Designing a minibinder for Chitinophaga sigma-70

How can a small protein grip a helical surface that mixes oily and polar groups? This site on the RNA polymerase subunit sigma-70 from Chitinophaga places aromatic rings and a methionine near acidic side chains and exposed backbone. A binder must cover the oily parts without leaving polar groups buried and unpaired.

The target: MKTEQQLVEQAKSDPNAFGELYDQYYSKIFNYAFRITGDYVIACDIAAETFMKAFTKINSFQWKGISVSSWFFKIATNELNQYFRSKKYTSTSLTELGAVENTSGYKHFSDETNDTISRIYMTEDFKRVQQLLQSLPPDYQKVIALKYFEEMSIKEISEIMGKKEGTIKSLISRGIDRLRQSL

The 73-residue starting binder: MPRNIKIHAEFLYLYDPDNPKMRELLELAEEAVEAYNRGDEERYKRKAKEVVELYKKLGLEYYAEKLERELSQ

Computed backbone of the complex, before any changes:
């Protein structure tokens, strides 16, 4: 069986190996972006840009104690941060209103992917948790998503978000408290 | 998944942008997605099969095999 490290090294020169990496992580990256943005179209764009950037950077990727999984999530988090900066500076834009008024993220899910449709139908409580997550400030959303949906360690989240482990622990604790207050 | 056809063609194009067959691949993938979005299943299947054949010619067996499985569903 090919190790993840072997697959990453092959992907530097073999697009077939990169395709395997893409398929292993696409749904995880998409779901992460969607939990944060609440917008299917924006989550698709975040995921696509994540893998386009990963492809252009994988030739220079060095195995230095960070997993390729954490590396993909770090790129995705950077794309999410850029999205929120643009949204903050583009106050009343139609794009911002469209993202906020995505009344049918479920519907867009249904039109684009069978795996996404299946997850929605199987987890009505998950849909409610996702809506509550979206009410949190972005840093809380990211740490909760990474910790509990992607099952990342505190160290991994620290590397992904570029924040100290103590800060990550505090954000998780406060994020959970806010979710409890909202039912 | 029709979105995968286009995304795959896009990063494969960046892998070897000087290869005219990579541009052909991207154009075919875009046509396949367009046909799918219009509900033209016959044209989608025709274009997707052209994509499979081009994958095979380019040594992109992973992508060819995956798309063939999707088309047989």
């Amino acid at each position: 069986m090919k190790t993840e490290q072997q697959l990453v090294e092959q992907a530097k020169s073999d697009p077939n190996a990169f395709g395997e990496l893409y398929d292993q992580y696409y749904s995880k990256i998409f779901n992460y972006a969607f939990r944060i943005t609440g917008d299917y179209v924006i989550a698709c764009d975040i995921a696509a840009e994540t893998f386009m950037k990963a492809f252009t950077k994988i030739n220079s990727f060095q195995w230095k104690g960070i997993s390729v999984s954490s590396w993909f999530f770090k790129i995705a988090t950077n794309e999410l941060n850029q999205y929120f900066r643009s949204k903050k500076y583009t106050s009343t834009s139609l794009t911002e209103l469209g993202a906020v008024e995505n009344t049918s993220g479920y519907k867009h899910f249904s039109d684009e992917t069978n795996d996404t449709i299946s997850r929605i139908y199987m987890t009505e409580d998950f849909k409610r948790v996702q809506q509550l997550l979206q009410s949190l400030p972005p840093d809380y959303q990211k740490v909760i998503a990474l910790k509990y949906f992607e099952e990342m360690s505190i160290k991994e989240i620290s590397e992904i978000m570029g924040k100290k482990e103590g800060t990550i622990k505090s954000l998780i604790s406060r994020g959970i408290d806010r979710l409890r207050q909202s039912l | 998944m029709p979105r995968n056809i286009k995304i795959h063609a896009e990063f494969l194009y960046l892998y070897d942008p000087d290869n005219p067959k990579m541009r052909e691949l991207l154009e075919l993938a875009e046509e396949a997605v367009e046909a799918y979005n219009r509900g033209d299943e016959e044209r989608y299947k025709r274009k997707a099969k052209e994509v499979v054949e081009l994958y095979k010619k380019l040594g992109l067996e992973y992508y060819a095999e995956k798309l063939e499985r999707e088309l047989s569903q």

All structures and binding changes here are computed by a model, not measured. Each candidate carries substitutions in the binder and is compared with the template, the best design so far.

Binder Arg3, in a loop, rests against target Cys44. Does Arg3Leu reduce predicted affinity? Result: no, it stays about the same. Leucine also touches Cys44, though the pose shifts, so the charge seems dispensable. The template stands.

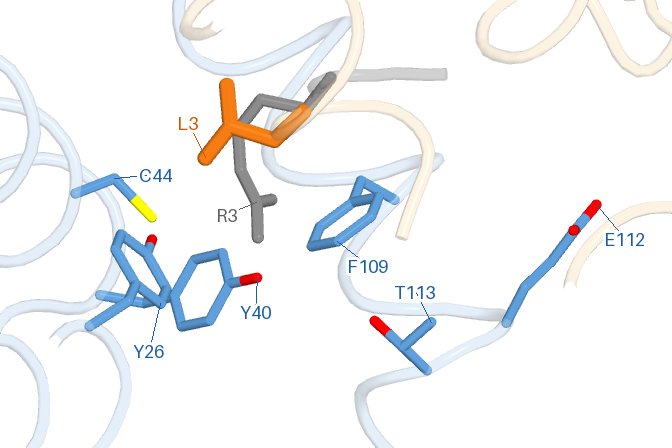
Arg3Leu near target Cys44, with the old side chain gray, the new orange and target residues blue. Each close-up shows one of several predicted models, with close polar atoms joined by dashes; a bond that most other predictions lack is treated as absent in the text.

Binder Asn4, in that loop, hydrogen-bonds to target Tyr22, while Lys66 in helix 4 forms a salt bridge with target Asp23. Will the target be held less tightly after Asn4Leu and Lys66Tyr? Result: yes, far less tightly in the model. No reliable binding mode emerges. Losing two polar pairings may be responsible, but their shares are unknown. We discard both substitutions.

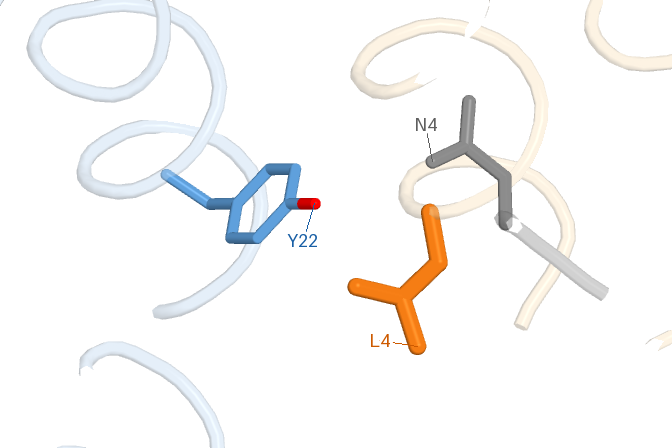
Asn4Leu beside target Tyr22.

Binder Leu60, in the loop before helix 4, touches target Pro15. Tyr63, within that helix, lies against target Pro15 and Gly19 and hydrogen-bonds to their backbone. Do Leu60Ile and Tyr63Phe do anything to binding? Result: yes, they greatly weaken predicted binding. The model cannot place the binder with confidence. Either the altered branching or the missing hydroxyl could matter, and neither is kept.

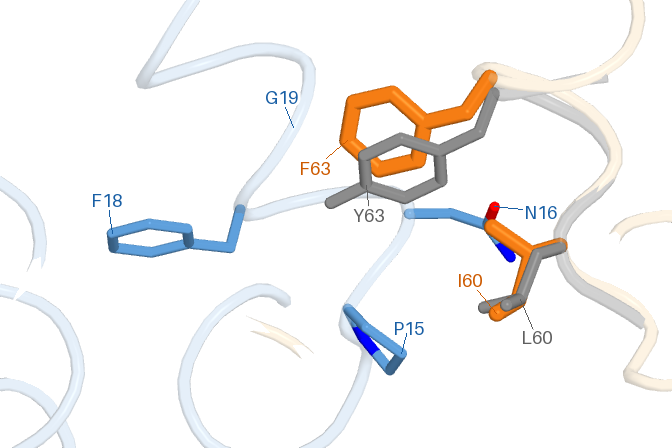
Leu60Ile and Tyr63Phe near target Pro15 and Gly19.

Binder Phe11, in helix 1, meets target Phe18 and Phe55. What follows from Phe11Gln together with Tyr63Gln, at the ring over target Pro15 and Gly19? Result: sharply reduced predicted binding. The placement becomes uncertain, plausibly because flexible amides replace broad nonpolar surfaces poorly. The template is unchanged.

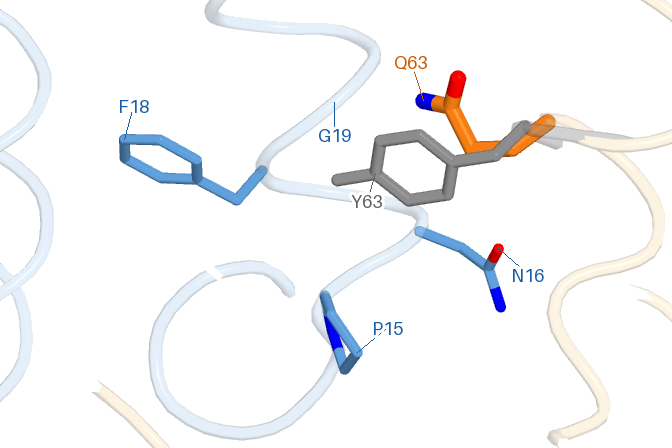
Tyr63Gln near target Pro15 and Gly19.

In helix 1, binder His8 touches target Tyr22, a turn from Phe11 on target Phe18 and Phe55. Would His8Gln with Phe11Ile make a stronger or weaker candidate? Result: stronger, the model suggests. Gln8 still touches Tyr22, while Ile11 reaches target Phe18, Tyr22, Phe51, Met52 and Phe55. Binder Tyr15 gains contacts with target Asp14 and Phe18 and a hydrogen bond to the Ala11 backbone. A compact side chain may seat the helix better, although the substitutions cannot be separated. Both enter the template.

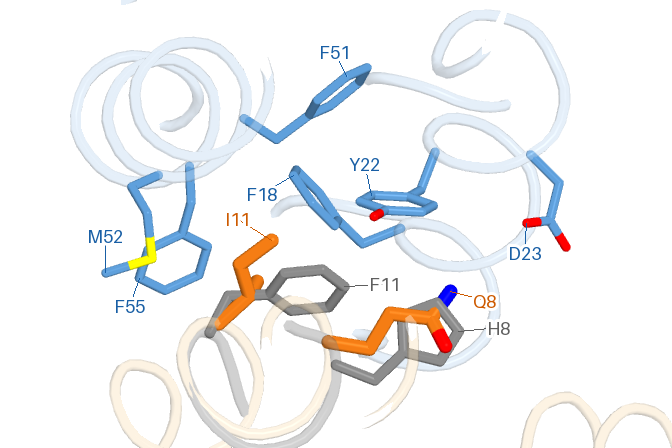
His8Gln and Phe11Ile among target Phe18, Tyr22, Phe51, Met52 and Phe55.

Return to binder Leu60, against target Pro15. True or false: Leu60Ile alone boosts affinity? Result: false; predicted affinity falls steeply. No dependable pose remains. The residues are isomers, so branching next to the backbone probably disturbs the loop or its fit. This could suffice to explain the earlier loss with Tyr63Phe. Leu60 stays.

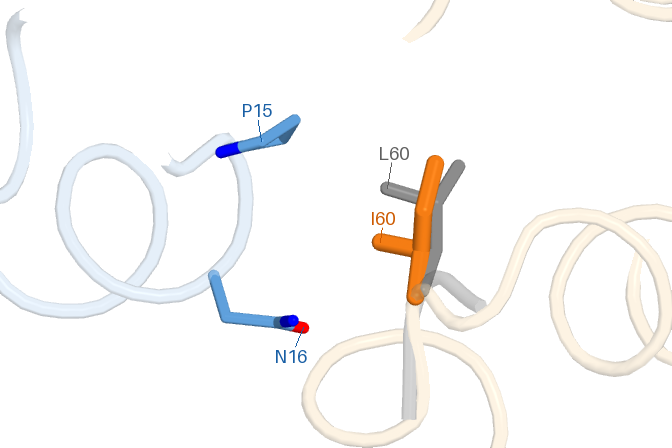
Leu60Ile near target Pro15 and Asn16.

Binder Ile11 sits among the target's four aromatic residues and Met52. Does Ile11Leu reduce affinity? Result: yes, the prediction is lower. Leucine loses target Phe55, and binder Asn4 loses its contact with target Tyr22. Shape apparently matters as well as oiliness, and we keep isoleucine.

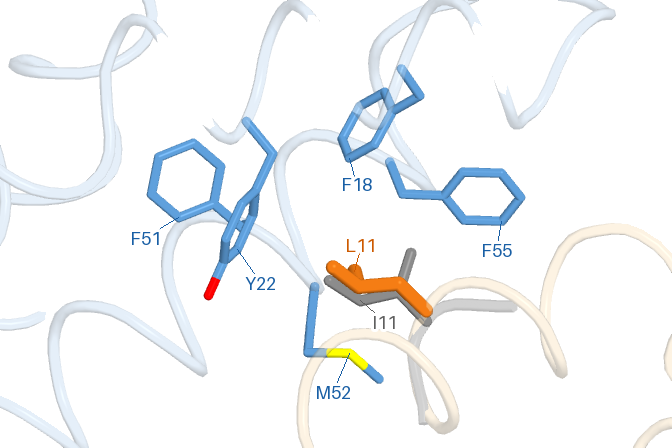
Ile11Leu among target Phe18, Tyr22, Phe51, Met52 and Phe55.

Binder Tyr62, in helix 4, covers target Asn16, Gly19, Glu20 and Asp23, hydrogen-bonding to Asp23 and, through its own backbone, to Asn16. Will binding be looser after Tyr62Arg with Leu60His, beside target Pro15? Result: yes, much looser by prediction. No convincing complex forms. Arginine might seem suited to the acids, but disturbing Leu60 could mask any benefit. Both are dropped.

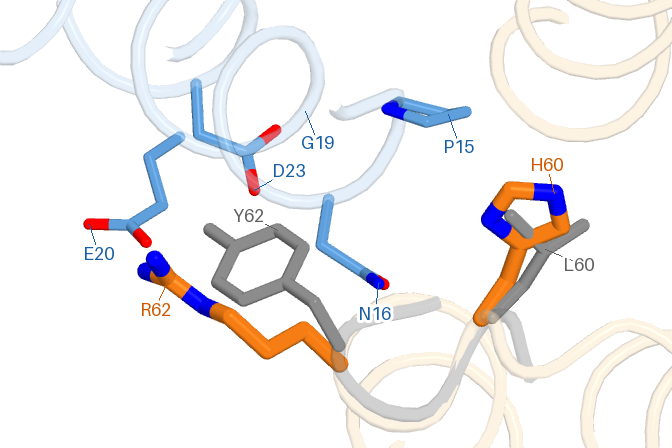
Leu60His and Tyr62Arg near target Pro15, Glu20 and Asp23.

Binder Tyr62 offers its hydroxyl to target Asp23. Does Tyr62Phe do anything to binding? Result: not really, it is predicted to be neutral. That hydrogen bond disappears, as does one from binder Arg3 to target Tyr40, but the ring's contacts and the backbone bond survive. The ring seems to matter more than its hydroxyl. The template retains tyrosine.

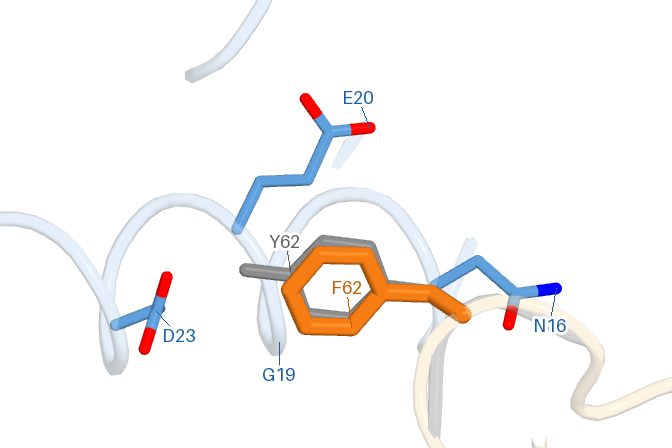
Tyr62Phe over target Asn16, Gly19, Glu20 and Asp23.

Binder Ile7, in helix 1, touches target Tyr22 and Ala48, whereas Arg43 in helix 3 has no lasting target contact. What is the consequence of Ile7Gln with Arg43Glu? Result: enhanced predicted binding. Gln7 keeps both contacts and adds hydrogen bonds to Tyr22 and the Ala48 backbone, although binder Glu10 leaves target Met52. Glu43 makes no steady contact either. The new bonds are a likely explanation, but the charge reversal may contribute. Both join the template.

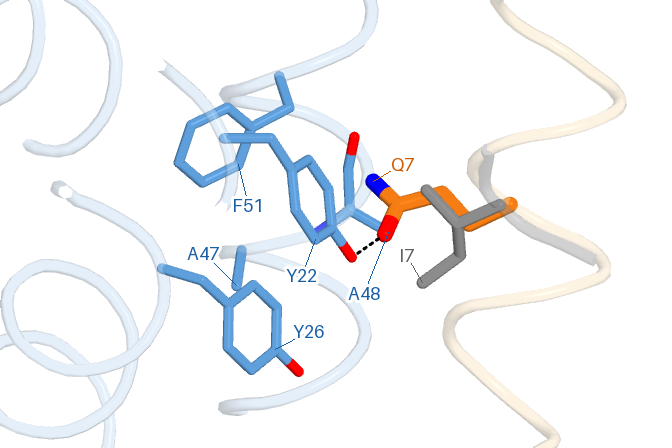
Ile7Gln near target Tyr22 and Ala48.

Consider again binder Leu60 on target Pro15 and Tyr62 across target Asn16 to Asp23. Would Leu60Ala with Tyr62Phe be stronger or weaker? Result: far weaker, the model suggests. The binder finds no trustworthy placement. Since Tyr62Phe alone was neutral on the previous template, suspicion falls on alanine, probably too small to replace leucine. Neither is adopted.

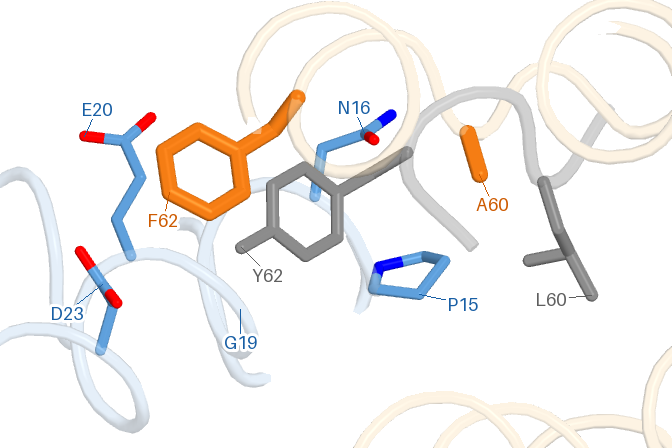
Leu60Ala and Tyr62Phe near target Pro15, Asn16 and Asp23.

Binder Ile11 now touches target Phe18, Phe51, Met52 and Phe55. True or false: Ile11Val boosts affinity? Result: false; computed affinity goes down. Valine, one carbon smaller, no longer reaches Phe51 and presumably fills the patch less well. Isoleucine remains.

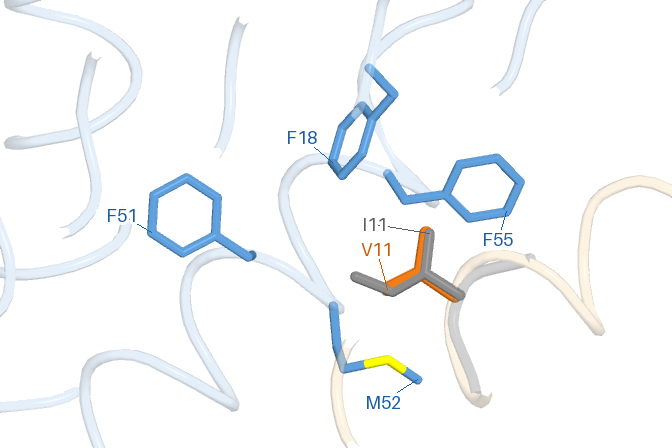
Ile11Val among target Phe18, Phe51, Met52 and Phe55.

Binder Ala29, in helix 2, has no persistent contact with the target. Does Ala29Val reduce affinity? Result: no, it raises predicted affinity. Valine also stays off the interface. Binder Gln8 gains a hydrogen bond to target Asp23, while Ile11 loses target Phe51 and Lys66 lies less closely against Asp23. The contacts do not clearly explain the gain, which may reflect packing inside the binder. Val29 goes into the template.

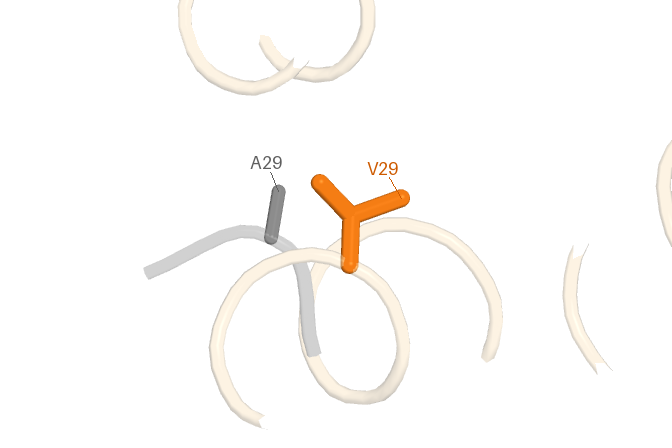
Ala29Val, with no target residue close enough to draw.

Binder Asn4 now leans on target Tyr22 and Tyr26, and Leu12 in helix 1 on target Pro15. Will the grip be looser after Asn4Gln and Leu12Tyr? Result: yes, the modelled grip is much looser. Both new residues keep those partners, but binder Ile11 loses a contact with target Tyr22. Extra bulk may displace the helix, though so small a contact change hardly explains the drop. We keep neither.

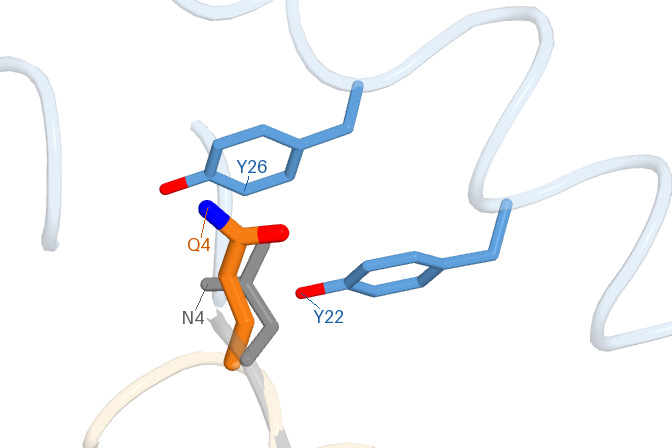
Asn4Gln beside target Tyr22 and Tyr26.

Binder Tyr62 still spans target Asn16, Gly19, Glu20 and Asp23. Does Tyr62Asn do anything to binding? Result: yes, it weakens predicted binding greatly. Asparagine retains Asn16 and hydrogen-bonds to Glu20, but gives up Gly19 and Asp23. Binder Asn4 and Ile11 lose target Tyr22, and Gln8 loses its Asp23 bond, despite a new salt bridge from binder Arg3 to target Asp45. Polar bonds apparently cannot replace the ring's coverage. Tyr62 stays.

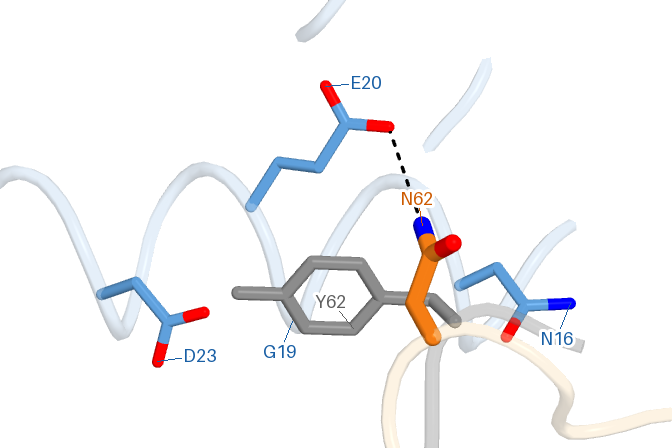
Tyr62Asn near target Asn16, Gly19, Glu20 and Asp23.

Binder Gln8 touches target Tyr22 and, like Tyr62, hydrogen-bonds to target Asp23. What comes of Gln8Glu with Tyr62Met? Result: greatly reduced predicted binding. The model settles on no clear pose. Glutamate may repel Asp23, and methionine lacks a flat ring; either could be responsible. The template holds.

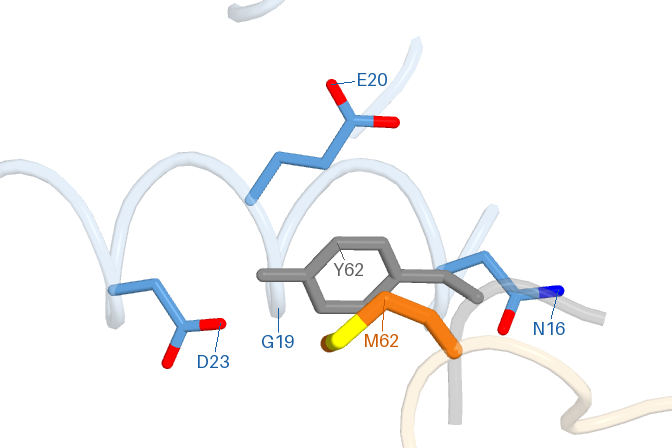
Tyr62Met near target Asn16, Gly19, Glu20 and Asp23.

In helix 1, binder Leu14 touches target Met52 and Phe55. Binder Tyr15 contacts target Ser13, Asp14, Pro15, Phe18 and Phe55 and bonds to the Ala11 backbone. Would Leu14Asn with Tyr15Leu be stronger or weaker? Result: weaker, by prediction. Asn14 keeps only Met52, and Leu15 only Pro15 and Phe55. Binder Ile11 regains target Phe51, but Gln7 loses its Ala48 bond, Gln8 its Asp23 bond and Leu12 its Pro15 contact. The thinner interface probably explains the decline, and both substitutions are rejected.

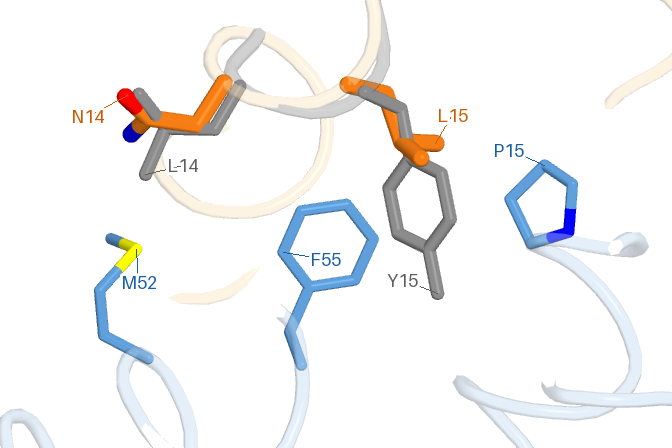
Leu14Asn and Tyr15Leu near target Pro15, Met52 and Phe55.

The best design carries Ile7Gln, His8Gln, Phe11Ile, Ala29Val and Arg43Glu. It is predicted to bind far better than the start, with a confidently modelled interface.

Its sequence: MPRNIKQQAEILYLYDPDNPKMRELLELVEEAVEAYNRGDEEEYKRKAKEVVELYKKLGLEYYAEKLERELSQ

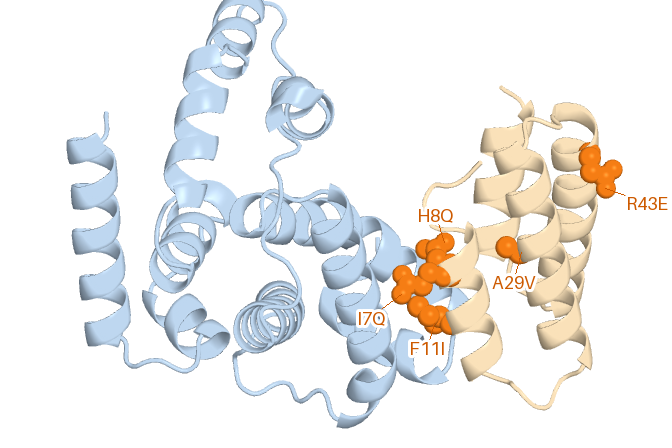
The final complex, target pale blue and binder pale orange, with side chains that differ from the start as orange spheres.

What, then, does this target want? The predictions favor a nonpolar center on binder helix 1, with isoleucine at 11, rather than leucine or valine, against target Phe18, Met52 and Phe55, supported by Leu14 and Tyr15. At its edge, they favor neutral amides at binder 7 and 8, bonding to target Tyr22, Ala48 and Asp23, though these arrived in paired substitutions. Away from the interface, they favor valine at 29.

Around target Pro15 and Gly19, the predictions favor leucine at binder 60 and an aromatic ring at 62, whose hydroxyl is optional. Binder Tyr63, Lys66 and the backbone bonds from positions 59, 61 and 62 to target Asn16 complete the modelled grip. They argue against reshaping Leu60 or trading the ring at 62 for a small polar group and, less certainly, against enlarging 4 and 12 together or placing an acid beside target Asp23.